# Substitutions in a nanobody against a DUF1292 domain-containing protein

The target is a DUF1292 domain-containing protein from Paenibacillus.

Target sequence: MTEQNSSQELKEVHIQQAQMTRDENGAYLGQVVFGVDGQSSIYEITFHSKKGKEWDYSLHFAGEPRLEEEMLQMDSWIEENDDLFDYLLDAAWSKLPE

Starting nanobody, numbered sequentially along the chain: QVQLQESGGGLVQAGGSLRLSCAASGNTSGILRMGWYRQAPGKERELVAGIYRFGRTKYADSVKGRFTISRDNAKNTVYLQMNSLKPEDTAVYYCAVVVYDDDVYIPSETYWGQGTQVTVSS

Modelled complex:
């Protein structure tokens, strides 16, 4: 059995809620609530972009805080994994009202 | 499980234009990202442009403003319009698709085309 040196990339992430809205200035505000296999923690990622081209995010526990190590690992995983970041952002983007 | 057919490469003078096409067939449900990568001799393959299923696009800085990616969902086809071509754009261009599940993120397969040569002469 080959151990996955990037095991974070193999963990399943499950979308529970997603939304995207625009504020009064036309900026984009996104939110995704998600869980991860092997954790009881539920995370909330929020996305912000003034024009939809460059995106900022923040990451929080949804509900009660859990282990800080889990938050740090999740943040690192999102920062280092462009496809995971884009997957979460696209989940929010898909909810943008027409 | 996904097959890709590329076309549109060739030789062009600096300042010219080319349009690449890539048609996907087979099990195309769940394609999240379609895009183009390129590889020049002795260099690593790099992302050129990608388009996500909901219309968001991503471009390498070196091509932004000159290249435009678009997608025809009815034909499962992605296009790369390359304008204002420069000698440094010379490379083999590969179509790529990435497949993910809508409800769960798991490691996915990247499917690659055969590559098409683009050569930009000065």
């Amino acid at each position: 059995m080959t151990e996955q040196n990037s095991s974070q990339e193999l963990k399943e992430v499950h979308i529970q809620q997603a939304q995207m809205t625009r504020d009064e200035n036309g900026a984009y505000l996104g939110q995704v609530v998600f869980g991860v296999d092997g954790q009881s923690s539920i995370y909330e990622i929020t996305f912000h972009s003034k024009k939809g081209k460059e995106w900022d995010y923040s990451l929080h526990f949804a509900g009660e805080p859990r282990l800080e190590e889990e938050m740090l690992q999740m943040d690192s995983w999102i920062e280092e994994n462009d496809d995971l970041f884009d997957y979460l952002l696209d989940a929010a983007w898909s909810k943008l009202p027409e | 499980q996904v097959q890709l057919q590329e076309s549109g490469g060739g030789l062009v003078q600096a300042g010219g234009s080319l349009r690449l096409s890539c048609a996907a067939s087979g099990n195309t449900s769940g394609i999240l990202r379609m895009g183009w990568y390129r590889q020049a001799p002795g260099k690593e393959r790099e992302l050129v442009a990608g388009i996500y299923r909901f219309g968001r696009t991503k471009y390498a800085d070196s091509v932004k403003g000159r290249f435009t990616i678009s997608r025809d969902n009815a034909k499962n086809t992605v296009y790369l319009q390359m304008n204002s071509l420069k000698p440094e754009d010379t490379a083999v261009y590969y179509c790529a698709v990435v497949v993910y599940d809508d409800d769960v993120y798991i490691p996915s397969e990247t499917y690659w085309g055969q590559g098409t040569q683009v050569t930009v002469s000065s």

All structures and effects on binding described here come from computational prediction, and none is a laboratory measurement.

## 1. Position 102

Q: The starting nanobody is the first baseline. What does serine in place of Asp102, in its CDR3 loop, do?

A: It is predicted to be neutral, and the baseline stays. A negative charge is removed, but neither design has a reliable placement on the target, so no contacts can be compared.

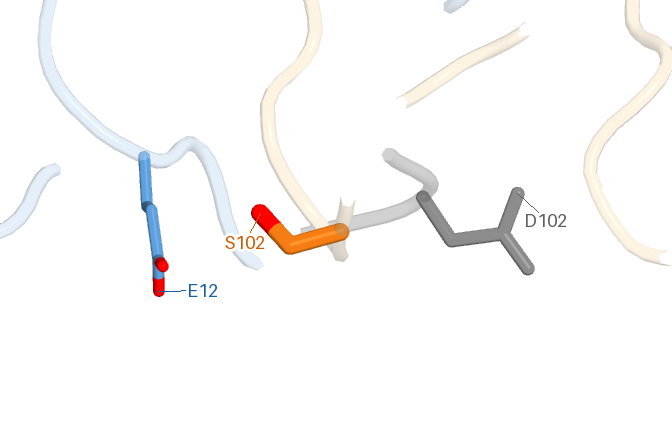
Serine in place of Asp102 near target Glu12, with the old binder overlaid on the new pose, the old side chain gray, the new one orange and the target blue. These views use one predicted model apiece and draw its polar contacts as dashes; some don't hold up in repeat predictions, and the text doesn't count them.

## 2. Position 97

Q: How does isoleucine in place of Val97, in CDR3, fare?

A: Predicted affinity is about the same, so valine remains. The side chain grows by one carbon, and the binding geometry is still uncertain.

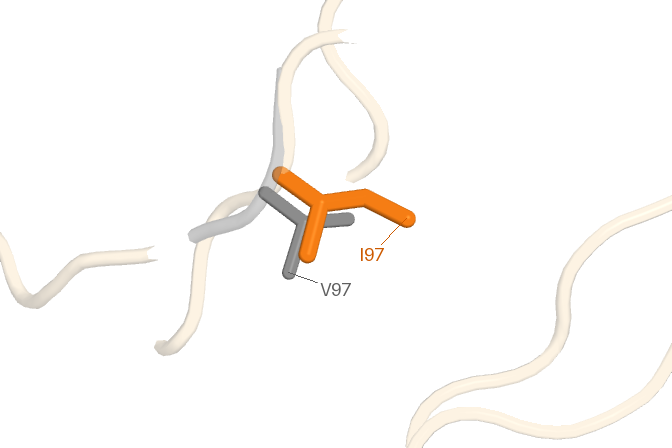
Isoleucine in place of Val97, with no target residue near enough to draw.

## 3. Position 32

Q: What follows from phenylalanine in place of Leu32, in CDR1?

A: The substitution is predicted to be neutral and is not kept. An aromatic ring here does not settle where the nanobody sits.

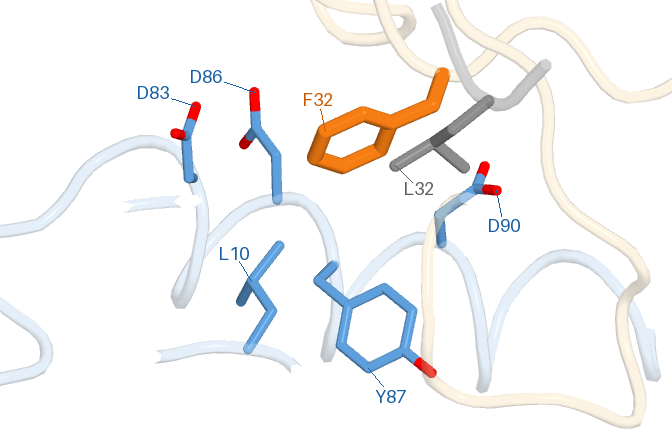
Phenylalanine in place of Leu32, with target Asp83, Asp86, Tyr87 and Asp90.

## 4. Positions 54, 105 and 107

Q: A variant has tyrosine in place of Phe54 in CDR2, plus phenylalanine in place of Tyr105 and arginine in place of Pro107 in CDR3. How does it compare?

A: It is predicted to bind worse and is dropped. Neither complex is modelled well enough to explain why, and no substitution can be singled out.

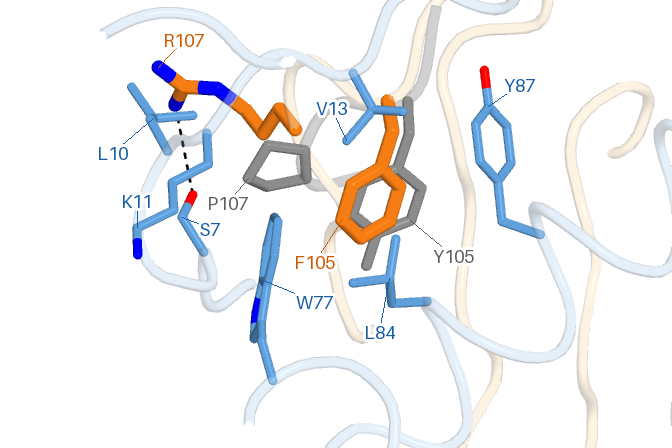
Phenylalanine in place of Tyr105 and arginine in place of Pro107, with target Leu10, Val13, Trp77 and Tyr87.

## 5. Position 58

Q: Does asparagine in place of Lys58, in CDR2, matter?

A: Predicted binding is essentially unchanged, and lysine stays. With or without this positive charge, the nanobody's orientation is unresolved.

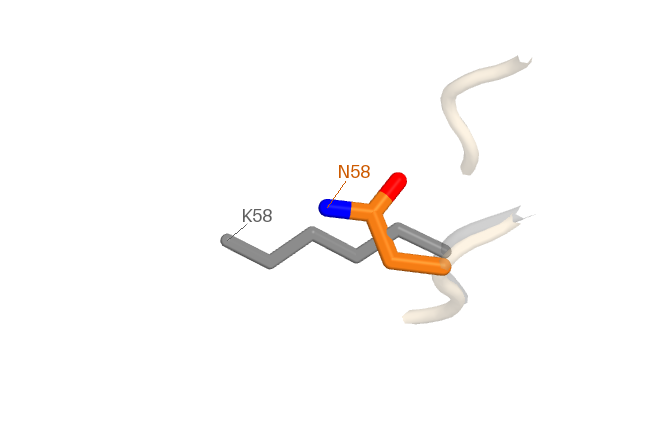
Asparagine in place of Lys58, overlaid, with no target residue in drawing range.

## 6. Position 105

Q: What is the effect of leucine in place of Tyr105, in CDR3?

A: Predicted affinity decreases, so tyrosine is retained. Its ring or hydroxyl may be useful, though neither design offers dependable contacts to support that inference.

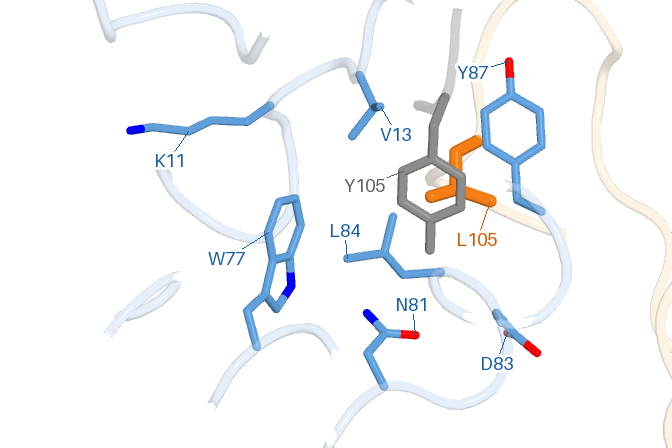
Leucine in place of Tyr105, with target Val13, Trp77, Leu84 and Tyr87.

## 7. Position 56

Q: What about tyrosine in place of Arg56, in CDR2?

A: This is predicted to be deleterious and is discarded. Losing a positive charge could be costly against an acidic target, but both placements are too uncertain to tell.

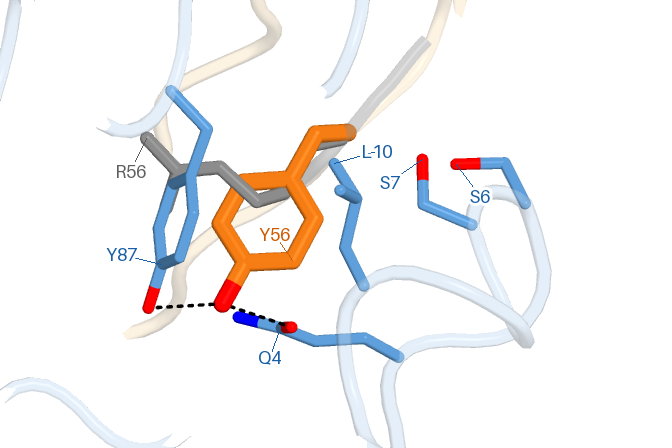
Tyrosine in place of Arg56, overlaid, with target Gln4, Ser7, Leu10 and Tyr87.

## 8. Positions 100, 102 and 104

Q: CDR3 receives arginine in place of Tyr100, serine in place of Asp102 and serine in place of Val104. What happens?

A: The variant is predicted to bind better and becomes the baseline. A credible interface now appears. Arg100 lies against target Tyr87 and forms a salt bridge with target Asp90. Ser104 hydrogen-bonds to target Glu12, while Ser102 has no consistent partner.

Adding a positive charge and removing a negative one plausibly suits this acidic surface. Ser102 alone is neutral in variant 1, which suggests the other substitutions matter, but their shares cannot be separated.

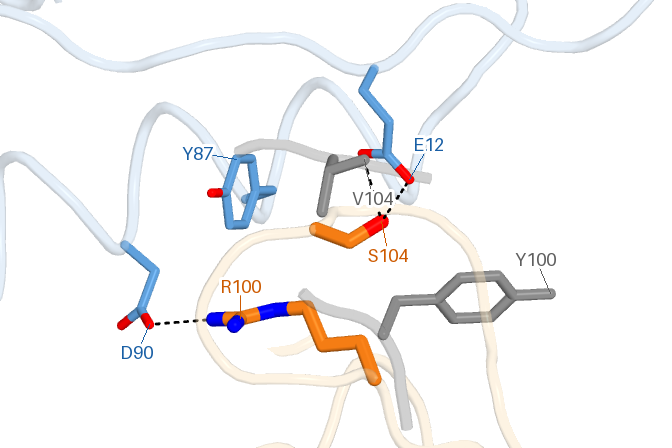
Arginine in place of Tyr100 and serine in place of Val104, overlaid, with target Glu12, Tyr87 and Asp90.

## 9. Position 33

Q: How does the baseline respond to isoleucine in place of Arg33, in CDR1?

A: Predicted affinity increases greatly, and this variant is the new baseline. Arg33 forms a salt bridge with target Asp83, whereas isoleucine only grazes that residue. Elsewhere, the nanobody's Tyr52 gains a hydrogen bond to Asp83. Target Asp86 gains a salt bridge from Arg100 and packing from Leu32, but loses a backbone hydrogen bond with the nanobody's Arg53.

The shorter side chain may let its neighbours seat better. A salt bridge can apparently be worth less than the contacts that form in its absence.

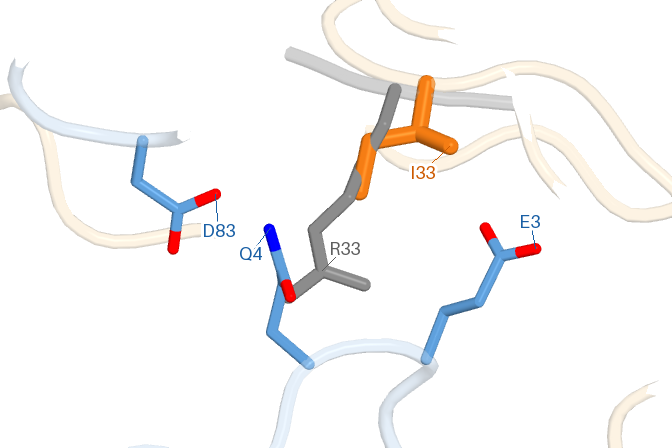
Isoleucine in place of Arg33, with target Glu3, Gln4 and Asp83.

## 10. Positions 53, 56 and 110

Q: What results from serine in place of Arg53 and tyrosine in place of Arg56 in CDR2, with methionine in place of Thr110 in CDR3?

A: The variant is predicted to bind far worse and is set aside. In the baseline, Arg53 forms salt bridges with target Asp86 and Asp90. Arg56 pairs with target Asp82, rests on Phe85 and hydrogen-bonds to the backbone of Ile78. Thr110 has no lasting contact.

After the substitutions, no convincing placement remains. Losing the arginines is the likely cause, consistent with variant 7, although methionine may contribute.

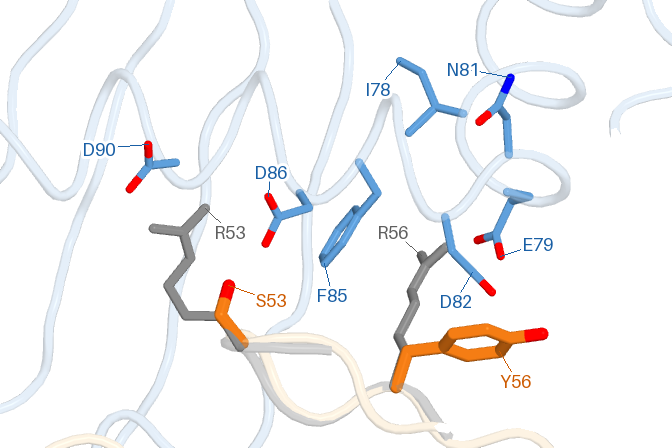
Serine in place of Arg53 and tyrosine in place of Arg56, overlaid on the earlier pose, with target Asp82, Phe85, Asp86 and Asp90.

## 11. Position 110

Q: What does glutamine in place of Thr110, in CDR3, do?

A: It is predicted to be neutral, so threonine stays. Threonine does not steadily engage the target, and the longer glutamine merely brushes target Met1, apparently too lightly to matter.

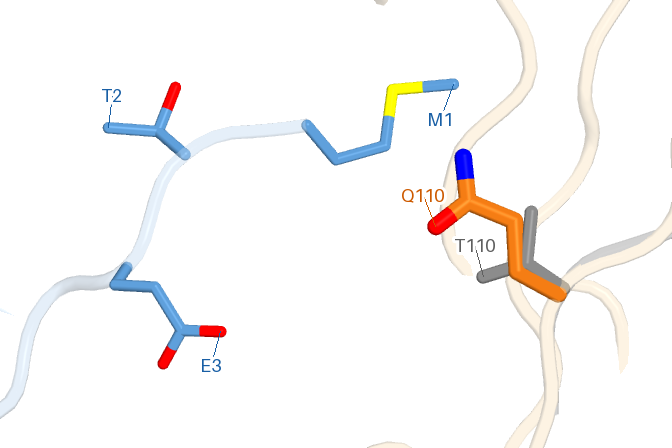
Glutamine in place of Thr110, with target Met1, Thr2 and Glu3.

## 12. Position 32

Q: How does isoleucine in place of Leu32, in CDR1, compare?

A: Predicted affinity holds level, and the baseline is unchanged. Both isomers rest against target Asp86. The nanobody's Leu47 also picks up packing on target Met1, without evident benefit.

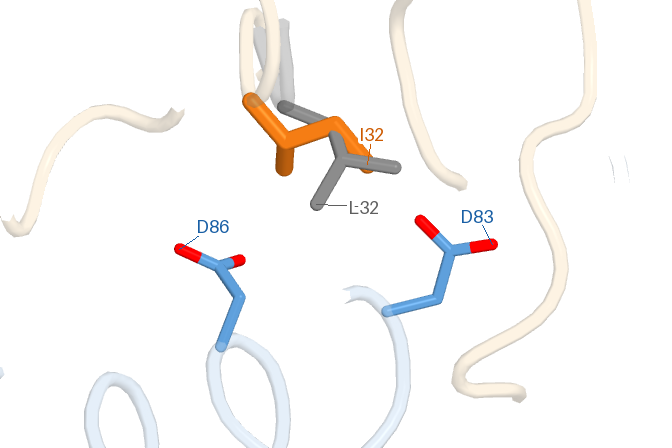
Isoleucine in place of Leu32, with target Asp83 and Asp86.

## 13. Position 32

Q: What is the effect of glycine in place of Leu32, in CDR1?

A: It is predicted to be beneficial and joins the baseline. Leucine presses against target Asp86, which glycine scarcely reaches. The nanobody's Arg53 and Phe54 gain backbone hydrogen bonds to Asp86, although Phe54 stops packing on it. Arg56 adds a hydrogen bond to the backbone of target Glu79.

Removing hydrophobic bulk beside a carboxylate may make room for polar partners, and glycine's flexibility could help. This fits the lack of gain from phenylalanine or isoleucine, both bulky.

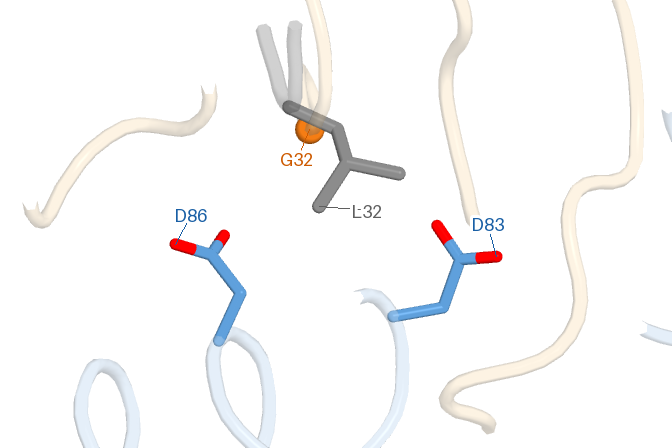
Glycine in place of Leu32, with target Asp83 and Asp86.

## 14. Position 100

Q: What follows from glycine in place of Arg100, in CDR3?

A: Predicted affinity decreases sharply, so arginine is kept. It forms salt bridges with target Asp86 and Asp90 and leans on Tyr87, whereas the glycine variant cannot be reliably positioned. This isolates the importance of Arg100, probably for its charge and reach, though glycine may also loosen the loop.

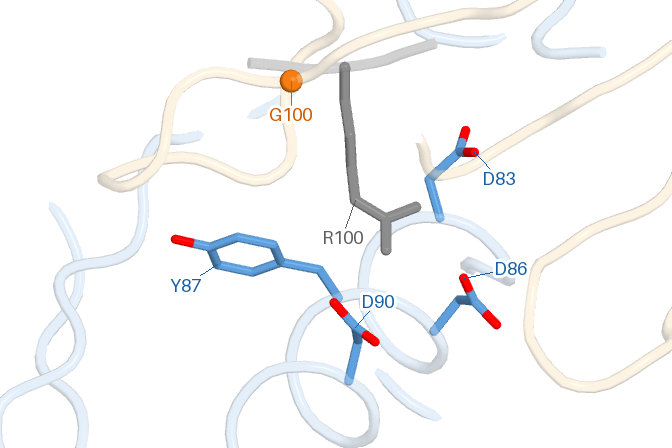
Glycine in place of Arg100, with target Asp83, Asp86, Tyr87 and Asp90.

## 15. Positions 52, 100 and 102

Q: A variant carries glycine in place of Tyr52 in CDR2, with tyrosine in place of both Arg100 and Ser102 in CDR3. How does it fare?

A: The combination is predicted to be strongly deleterious and is not adopted. In the baseline, Tyr52 lies across target Asp82, Asp83 and Asp86 and hydrogen-bonds to Asp83. Arg100 supplies its salt bridges, and Ser102 has a backbone hydrogen bond to target Tyr87.

The variant has no well-defined binding geometry. Given variant 14, losing Arg100 might suffice, so the cost of the other substitutions is unknown.

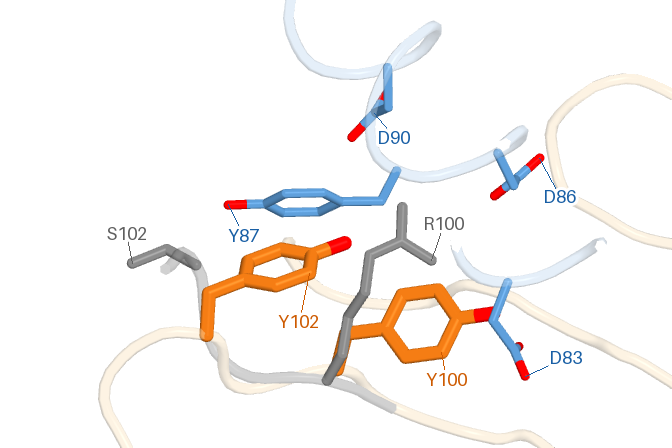
Tyrosine in place of Arg100 and of Ser102, overlaid on the earlier pose, with target Asp83, Asp86, Tyr87 and Asp90.

## 16. Position 110

Q: What happens with leucine in place of Thr110, in CDR3?

A: The variant is predicted to bind worse, and threonine remains. Leucine makes a glancing contact with target Met1, where threonine has no steady one. Glutamine does the same without a penalty, so the contacts do not explain this result.

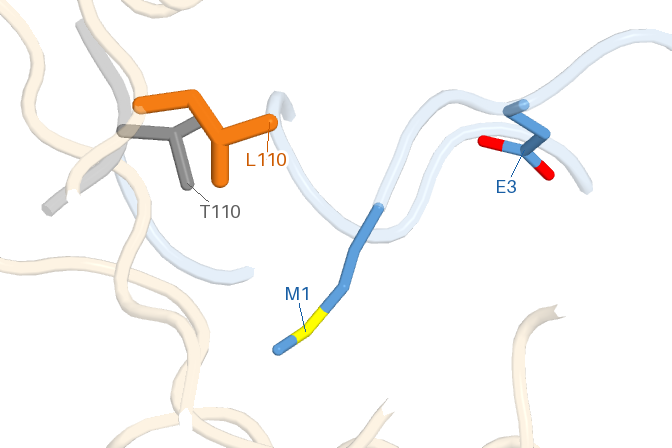
Leucine in place of Thr110, with target Met1 and Glu3.

## What the target wants from a binder

Variant 13 is the best design overall and is predicted to bind far better than the start, with a confidently modelled interface. It carries the new residues Gly32, Ile33, Arg100, Ser102 and Ser104.

Final sequence: QVQLQESGGGLVQAGGSLRLSCAASGNTSGIGIMGWYRQAPGKERELVAGIYRFGRTKYADSVKGRFTISRDNAKNTVYLQMNSLKPEDTAVYYCAVVVRDSDSYIPSETYWGQGTQVTVSS

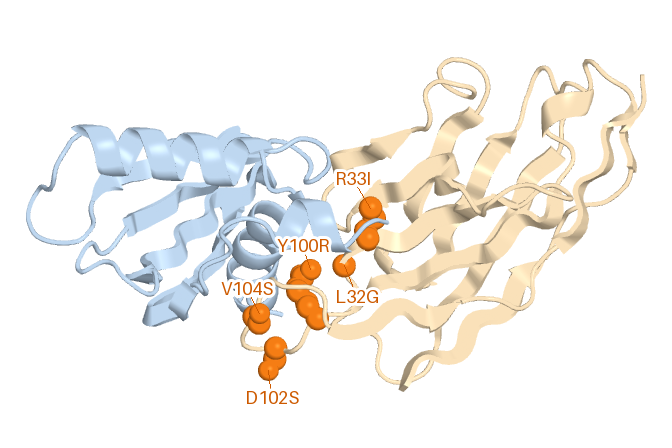
The whole final complex, with the target pale blue, the nanobody pale orange and side chains that differ from the start as orange spheres.

The predictions favor long, positive side chains facing the target's acidic helix. The nanobody's Arg56 pairs with target Asp82, Arg53 with Asp90, and Arg100 with Asp86 and Asp90. Placement seems to matter more than total charge, since isoleucine is much preferred to arginine at position 33.

Aromatic side chains supply much of the modelled packing. The nanobody's Tyr52 covers the helix aspartates, Phe54 meets target Trp55, Leu89 and Trp93, and Tyr105 sits among target Val13, Trp77, Leu84 and Tyr87. Nearby, the small, polar Ser102 and Ser104 make backbone hydrogen bonds to target Tyr87, and Ser104 also bonds to Glu12. The nanobody's Ile106 rests on target Leu10, Pro107 on target Asp83, and Ile33, Val98 and framework Tyr37 on target Met1. Most of these roles are inferred from the structure and are not tested singly.

The predictions also favor glycine over bulkier residues at nanobody position 32. They argue against leucine at 105 or 110 and, most strongly, against giving up Arg100 or, on less direct evidence, Arg53 and Arg56 together.